Side-chain changes in an antibody Fv directed at a DUF1707 domain-containing protein

The target is a DUF1707 domain-containing protein from Actinomycetes, or possibly one domain of it: MTDEEKQAAIEAAQRVVDEVSSYQYSAEDDTIAQQLDEGLAKAQVSLSDDERTRILAEIDGMKDEQSSAPQVRSASPVG

The starting binder is an antibody Fv: VH: QVQLVQSGAEVKKPGASVKVSCKASGYNFRASFMHWVRQAPGQGLEWMGYILPYLNFIKYNEKFKGKATMTSDTSASTAYMELSSLRSDDTAVYYCARENKETYSMDYWGQGTTVTVSS VL: DIVMTQSPSTLSASVGDRVTITCKASQSIINKLAWYQQKPGKAPKLLISDASSLQSGVPSRFSGSGSGTEFTLTISSLQPDDFATYFCQQSKTQPLTFGQGTKLEIK

Backbone model:
């Protein structure tokens, strides 16, 4: 897997995280986690358990719409 | 040097389908996002969606779900967009555009493909 | 959807003038804004990304500024080659959206 392909996988995961992060006020924690997992599956990428846990915790801690979405640090293609 | 070359103009009747191609060269096609943008006569630009060929990761503007189908052929470095059930209001110029990995802006564009739908 | 509103819709100016085009977003897009130039019969050309970063090969008379909801494209000394339509585009939130365009006409 080239460096460019690795960065593309991270970017695809980042876009899923960005979309899920936009659902802040009314979502339950289970709903956000479900949306993240569904989006990652659709993008055919996965996060490690540690990365997923960190990202969900950061989404839960966002204060307002001006908060930055969590930064994806690593992701892998499914398959 | 990055280049995107699109297929030629098409004239279609209502109800037909059209498939526009966008052949890329000069960069890593499979690892870069490719956007499709349309421009109806005398109007502005409208984002249709993108594809990441490496993962077949596709996002559509909801407005075009069911109308547009994006695919790619990585061995040919070519992206495709098919429009189904054509109507007269599908008449437009259709562009492919590469996304820049650092800025996420569309830094290289194809020349555009004019699709005309008339009875 | 984030609505991008450009002003003015049409702008007439003379060679040598300083020209400013404004783009307003219906909600904050931070700095995720690009400017494109489009000449008749041609594809759009990227001028500026991330609100203020000049694309390679674009003349230095073009500059961009702004953040949040209000952004400007400035041409410091208008040249005949600058006759075109200009579009802003946000990339903060999908669907990606463009302003309606500003047609720059040279007197």
């Amino acid at each position: 897997m080239t460096d460019e392909e690795k960065q593309a996988a991270i970017e695809a995961a980042q876009r899923v995280v960005d979309e899920v992060s936009s659902y802040q006020y009314s979502a339950e924690d289970d709903t956000i986690a479900q949306q993240l997992d569904e989006g990652l599956a659709k993008a055919q990428v996965s996060l490690s358990d540690d990365e997923r846990t960190r990202i969900l915790a950061e989404i839960d801690g966002m204060k307002d719409e001006q908060s930055s979405a969590p930064q994806v640090r690593s992701a892998s293609p499914v398959g | 040097q990055v280049q995107l070359v699109q297929s030629g103009a098409e004239v279609k009747k209502p109800g037909a389908s059209v498939k526009v191609s966008c052949k890329a060269s000069g960069y890593n096609f499979r690892a870069s996002f490719m956007h499709w943008v349309r421009q109806a006569p005398g109007q502005g630009l409208e984002w249709m969606g993108y594809i990441l060929p490496y993962l077949n990761f596709i996002k559509y503007n909801e407005k075009f779900k069911g109308k547009a189908t994006m695919t790619s052929d990585t061995s040919a470095s070519t992206a495709y967009m098919e429009l189904s059930s054509l109507r007269s209001d599908d008449t437009a110029v259709y562009y492919c555009a590469r996304e820049n990995k650092e800025t996420y802006s569309m830094d290289y564009w194809g020349q555009g493909t004019t699709v005309t739908v008339s009875s | 959807d984030i609505v991008m509103t450009q002003s003015p819709s049409t702008l007439s100016a003379s060679v040598g003038d300083r020209v400013t085009i404004t783009c307003k977003a219906s909600q904050s897009i931070i700095n995720k804004l690009a400017w494109y130039q489009q000449k008749p019969g041609k594809a759009p050309k990227l001028l500026i990304s991330d609100a203020s970063s000049l694309q390679s090969g674009v003349p230095s008379r073009f500059s961009g500024s702004g953040s949040g909801t209000e952004f400007t494209l400035t041409i410091s000394s208008l040249q005949p080659d600058d006759f075109a339509t200009y579009f802003c585009q946000q990339s903060k939130t999908q669907p990606l959206t463009f302003g309606q365009g500003t047609k720059l006409e040279i007197k």

The site is mainly helical and rich in glutamate. On the target, Glu4, Glu5, Glu11 and Glu19 accompany the small side chains of Ala8, Ala9 and Ala12 and the positively charged Arg15, with Ala43, Gln44 and Pro77 nearby. The starting Fv meets this surface through its three VH loops.

Binder residues are marked VH or VL, and residues without a chain label belong to the target. Numbering is sequential along each chain. None of these binders has been made or assayed, so all structures and binding effects are predictions. Each round compares one change with the reference, the best design up to that point.

Round 1 makes VH Y50N in CDR-H2, where the tyrosine rests against Arg15. The change is computed to be strongly unfavorable and is dropped. The variant cannot be placed reliably on the target, so its contacts are unknown. Asparagine probably lacks the reach and broad face with which a ring supports an arginine.

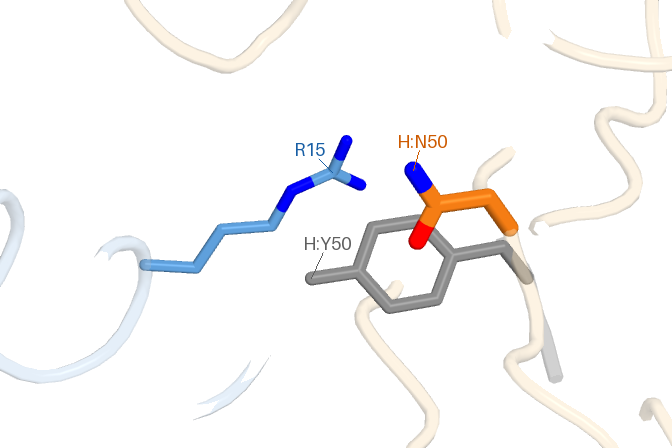
VH Y50N is shown beside Arg15, with the old side chain gray, the new one orange and the target residue blue. These views use one predicted model apiece and draw its polar contacts as dashes; the text follows the consensus of the predictions, so the two can differ.

Round 2 tests VH K101R in CDR-H3, replacing a lysine that forms a salt bridge with Glu4. Predicted binding is about the same, and the reference stands. Arginine makes the same bridge, which suggests that either cation can serve here.

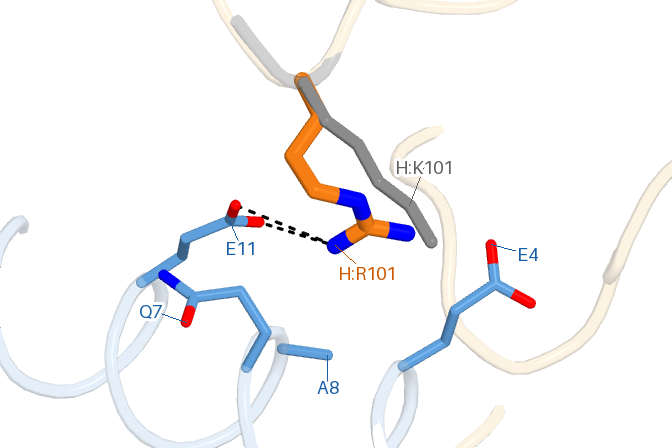
VH K101R is shown with target Glu4, Gln7, Ala8 and Glu11.

In round 3, VH L52I alters a CDR-H2 leucine lying against Ala8. The variant is predicted to bind far more weakly and is set aside. No dependable model of its complex emerges. Since the two side chains share size and hydrophobicity, shape is the likely cause: isoleucine branches next to the backbone and may fit poorly between loop and helix.

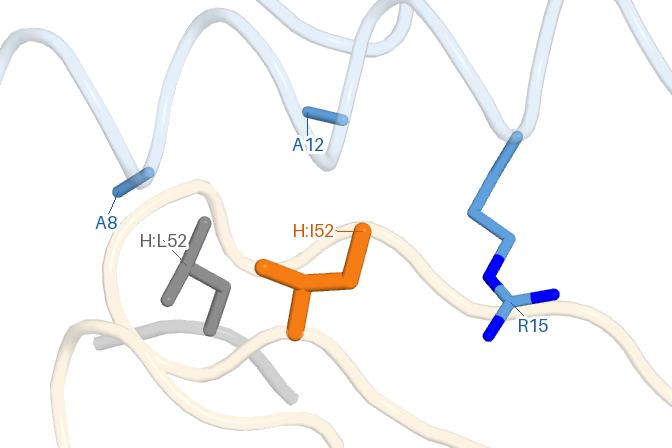
VH L52I is shown with target Ala8, Ala12 and Arg15.

Round 4 introduces VH Y104R in CDR-H3, where the tyrosine leans on Glu11 and hydrogen-bonds to it. This variant is predicted to bind more tightly and becomes the reference. The arginine forms salt bridges with Glu11 and Asp18 while lying alongside Arg15. Pairing with acids about two helical turns apart appears to outweigh the repulsion from the positive charge between them.

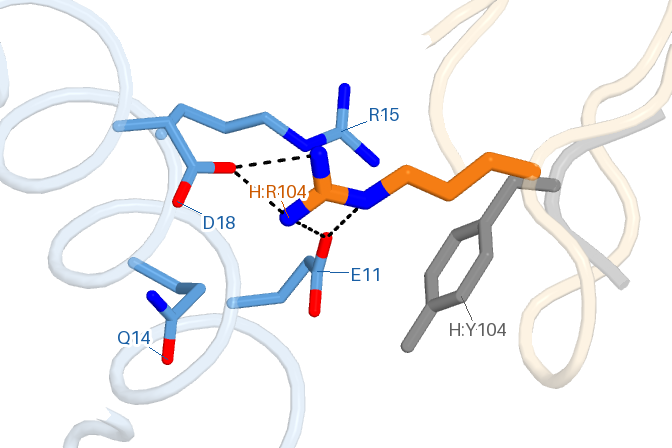
VH Y104R is shown with target Glu11, Gln14, Arg15 and Asp18.

Round 5 makes VH K59Y, removing a CDR-H2 lysine that is salt-bridged to Glu19. The change is computed to be favorable and is carried forward. Tyrosine both hydrogen-bonds to Glu19 and packs against it. An exposed salt bridge from a flexible lysine is often worth little, and a less mobile, uncharged side chain may suit this position better.

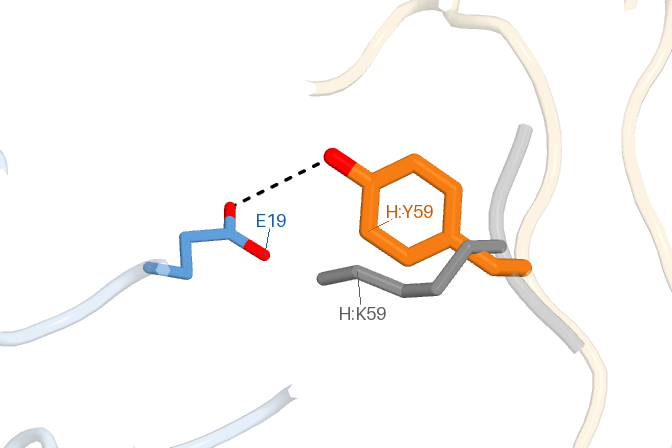
VH K59Y is shown with target Glu19.

In round 6, VH A31T enlarges a CDR-H1 alanine that touches Glu4 in the current reference. The resulting Fv is predicted to bind more tightly and takes over as the reference. Threonine contacts Glu4, Glu5 and Ala8, although the bridge from VH Lys101 to Glu4 disappears. Fuller packing against the helix plausibly more than covers that loss.

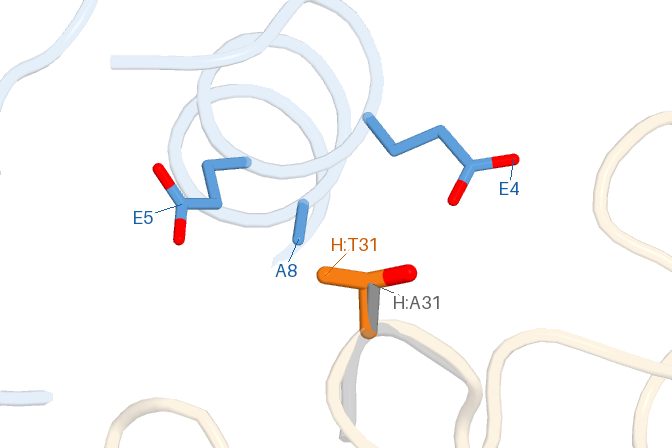
VH A31T is shown with target Glu4, Glu5 and Ala8.

Round 7 tests VH Y59F, deleting the hydroxyl that bonds to Glu19. The computed effect is neutral, so tyrosine stays. Phenylalanine still lies against Glu19, implying that the hydrogen bond contributes little of the gain in round 5.

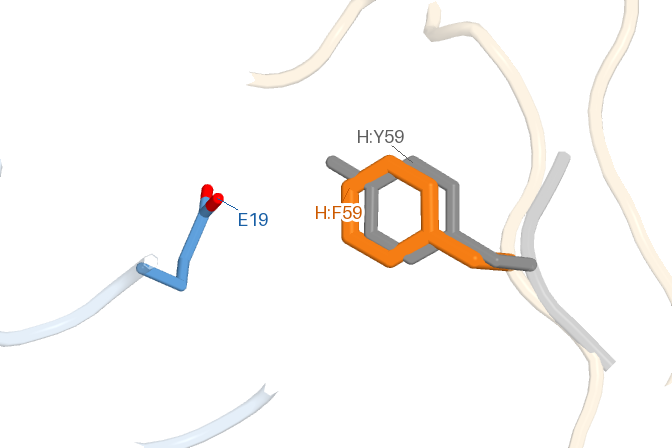
VH Y59F is shown with target Glu19.

Round 8 makes VH R30Q in CDR-H1, where the arginine forms a salt bridge with Glu5. The variant is predicted to bind about as tightly as the reference and is not adopted. Glutamine has no lasting contact with the target, but VH Lys101 regains its bridge to Glu4 and VL Gln94 gains a hydrogen bond to Glu19. These may compensate, or the original bridge may matter little.

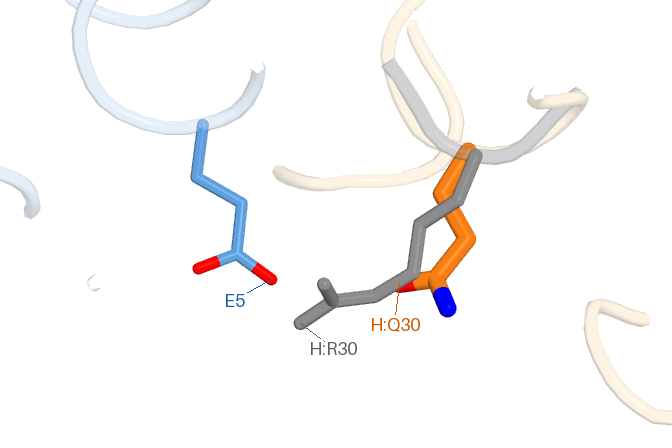
VH R30Q is shown with target Glu5.

In round 9, VH T31V swaps a hydroxyl for a methyl group on the residue touching Glu4, Glu5 and Ala8. Predicted binding is essentially unchanged, and threonine is retained. Valine keeps the same neighbors, and the VH Lys101 bridge to Glu4 returns. The position seems to depend more on filling space than on the hydroxyl.

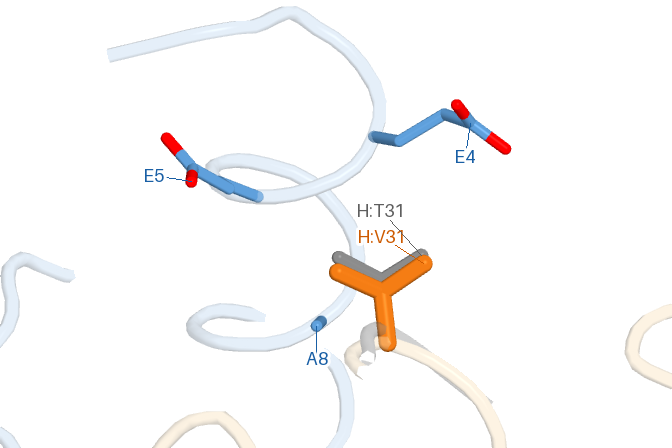
VH T31V is shown with target Glu4, Glu5 and Ala8.

Round 10 tests VH Y59I, replacing the tyrosine that packs and bonds with Glu19. The change is computed to be neither favorable nor unfavorable, leaving the reference in place. Isoleucine loses Glu19 and only grazes Lys42, so the contacts do not explain the tie. With tyrosine, phenylalanine and isoleucine all comparable, the earlier gain may owe more to replacing lysine than to any particular contact.

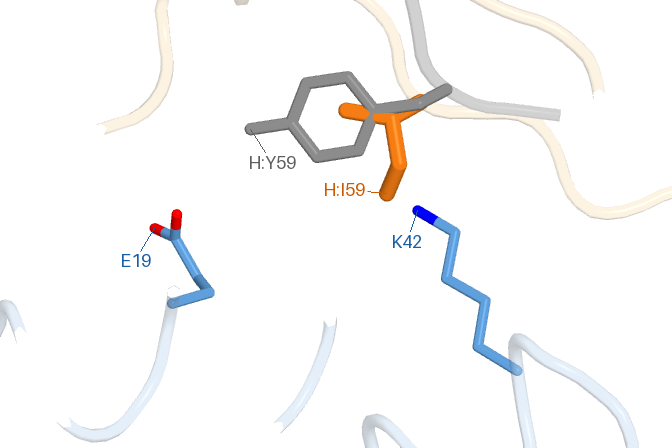
VH Y59I is shown with target Glu19 and Lys42.

Round 11 makes VH N56S at a CDR-H2 residue joined to Gln44 by a backbone hydrogen bond. Binding is predicted to stay much the same, and asparagine is kept. Serine makes only glancing contact with Gln44. The bond therefore looks dispensable, perhaps because neighboring VH Leu55 also has a backbone hydrogen bond with that residue.

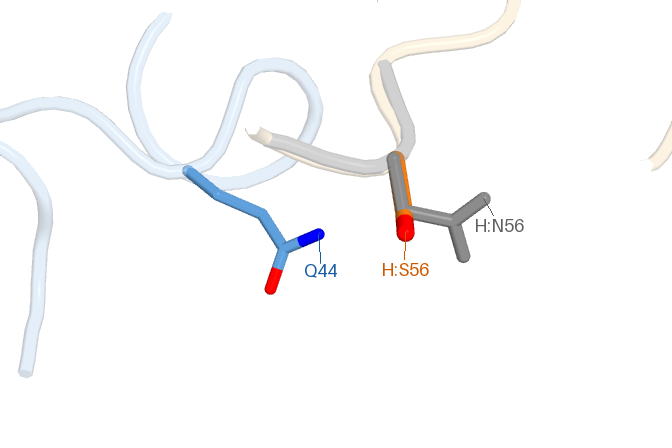
VH N56S is shown with target Gln44.

In round 12, VH R104K replaces the arginine that bridges Glu11 and Asp18 beside Arg15. The computed outcome is level with the reference, which keeps arginine. Lysine packs against Glu11 and forms a salt bridge with it, giving up both the attraction to Asp18 and the close approach to Arg15. Elsewhere, VH Lys101 recovers Glu4, while VH Thr31 loses Ala8 and VH Phe57 loses Arg15. These shifts may cancel, with a positive charge at Glu11 as the feature that matters.

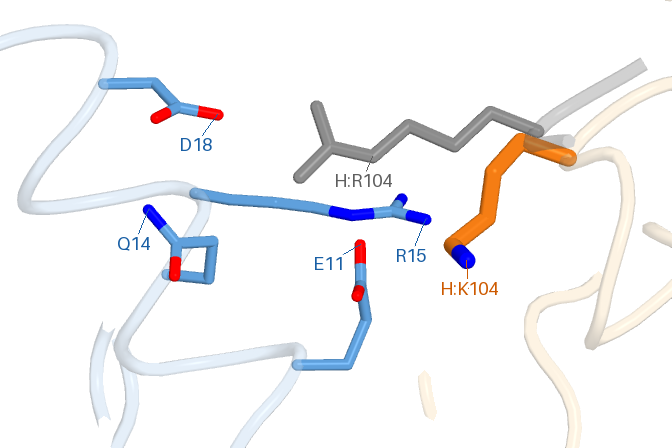
VH R104K is shown with target Glu11, Gln14, Arg15 and Asp18.

Round 13 tests VH T31F, putting a ring where threonine meets Glu4, Glu5 and Ala8. The variant is predicted to bind about equally well and is not carried forward. Phenylalanine touches the glutamates but misses Ala8. VH Leu52 also loses Ala8 and VH Asn28 no longer packs against Glu4, while VL Gln94 gains a hydrogen bond to Glu19. The ring seems to be accommodated by rearrangement, with no net benefit.

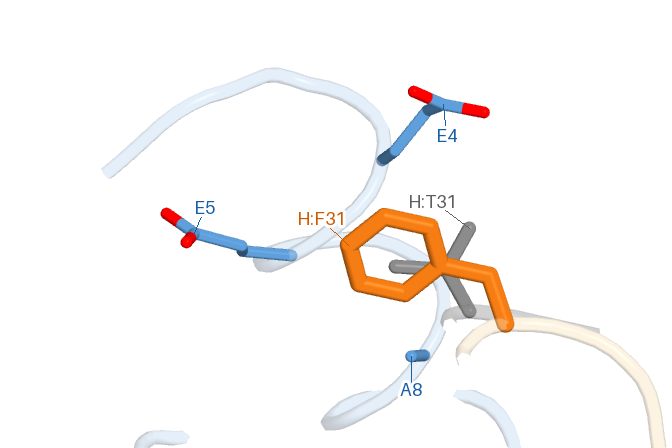
VH T31F is shown with target Glu4, Glu5 and Ala8.

Round 14 makes VH Y50K at the tyrosine resting against Arg15. This Fv is predicted to bind much more weakly, so the tyrosine remains. No trustworthy binding arrangement is found. Lysine could repel Arg15, but uncharged asparagine also fares badly here, making loss of the tyrosine ring the simpler shared explanation.

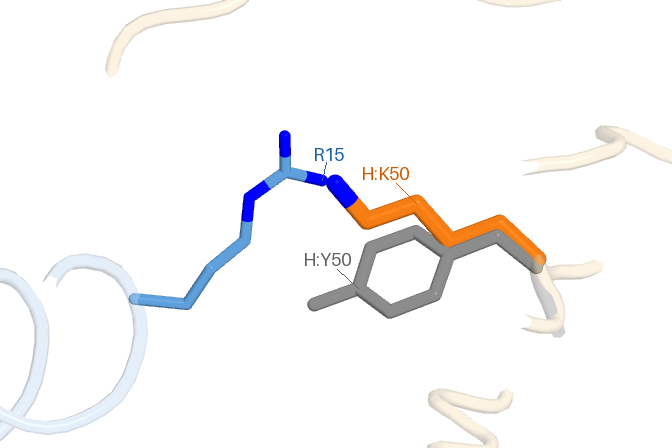
VH Y50K is shown with target Arg15, the variant being superimposed on the pose of the earlier design.

In round 15, VH F33E places an acid in CDR-H1, where phenylalanine lies across Glu11 and Arg15. The change is computed to be highly unfavorable and is discarded. The modelled complex is too uncertain to assign contacts. Although glutamate could in principle pair with Arg15, it likely sacrifices aromatic packing and brings negative charge close to Glu11.

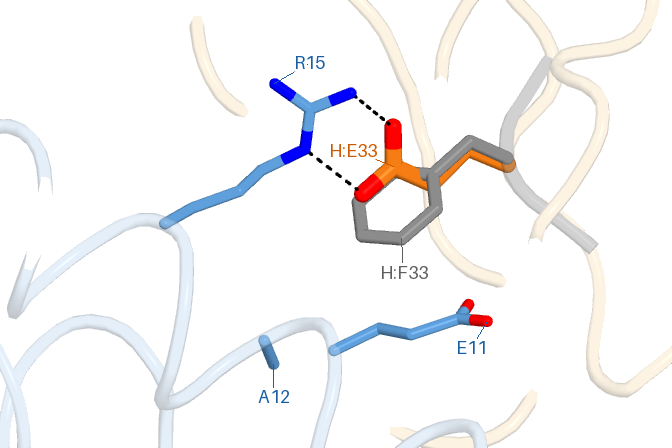
VH F33E is shown with target Glu11, Ala12 and Arg15.

Round 16 tests VH F57W, enlarging the CDR-H2 ring that covers Ala12, Arg15 and Ala43. Predicted binding hardly moves, and phenylalanine stays. Tryptophan covers the same residues. VH Lys101 regains Glu4, but VH Thr31 loses Ala8 and VH Arg104 loses its bridge to Asp18, so the extra bulk appears only to redistribute contacts.

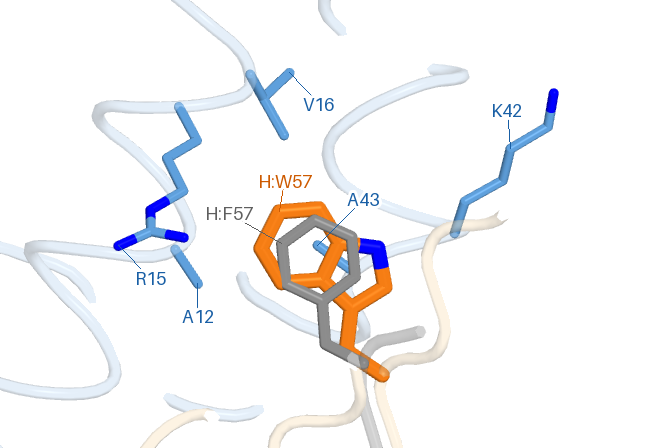
VH F57W is shown with target Ala12, Arg15, Val16, Lys42 and Ala43.

The best design overall is the reference from round 6, carrying VH A31T, K59Y and Y104R. It is predicted to bind far more tightly than the starting Fv, and its interface is modelled with confidence. Its sequence is: VH: QVQLVQSGAEVKKPGASVKVSCKASGYNFRTSFMHWVRQAPGQGLEWMGYILPYLNFIYYNEKFKGKATMTSDTSASTAYMELSSLRSDDTAVYYCARENKETRSMDYWGQGTTVTVSS VL: DIVMTQSPSTLSASVGDRVTITCKASQSIINKLAWYQQKPGKAPKLLISDASSLQSGVPSRFSGSGSGTEFTLTISSLQPDDFATYFCQQSKTQPLTFGQGTKLEIK

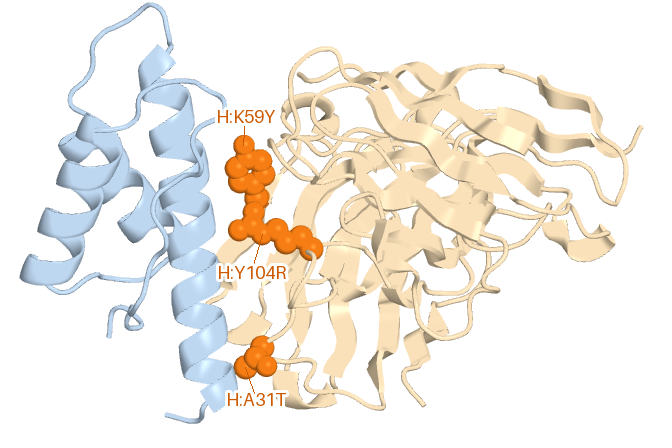
The whole final complex is shown with the target pale blue, the binder pale orange and the side chains that differ from the start as orange spheres.

Against this target, the predictions favor a closely fitted core on the helix: aromatic rings at VH 33 and VH 50 against Arg15, and leucine at VH 52 against Ala8. Beside these, phenylalanine or tryptophan at VH 57 covers Ala12 and Ala43. VH carries nearly the whole interface, with VL Ser28 touching Gln66.

Around that core, the predictions favor arginine or lysine at VH 104 to pair with Glu11, and tyrosine, phenylalanine or isoleucine over lysine at VH 59. At VH 31 they prefer something larger than alanine, and threonine or valine is enough. VH 30, 56 and 101 tolerate the replacements tried, so a modelled salt bridge or hydrogen bond need not be essential. The changes to avoid are those that trade the rings at VH 33 or VH 50 for polar or charged side chains, or that move the branch point at VH 52, since each one tried is predicted to weaken binding greatly.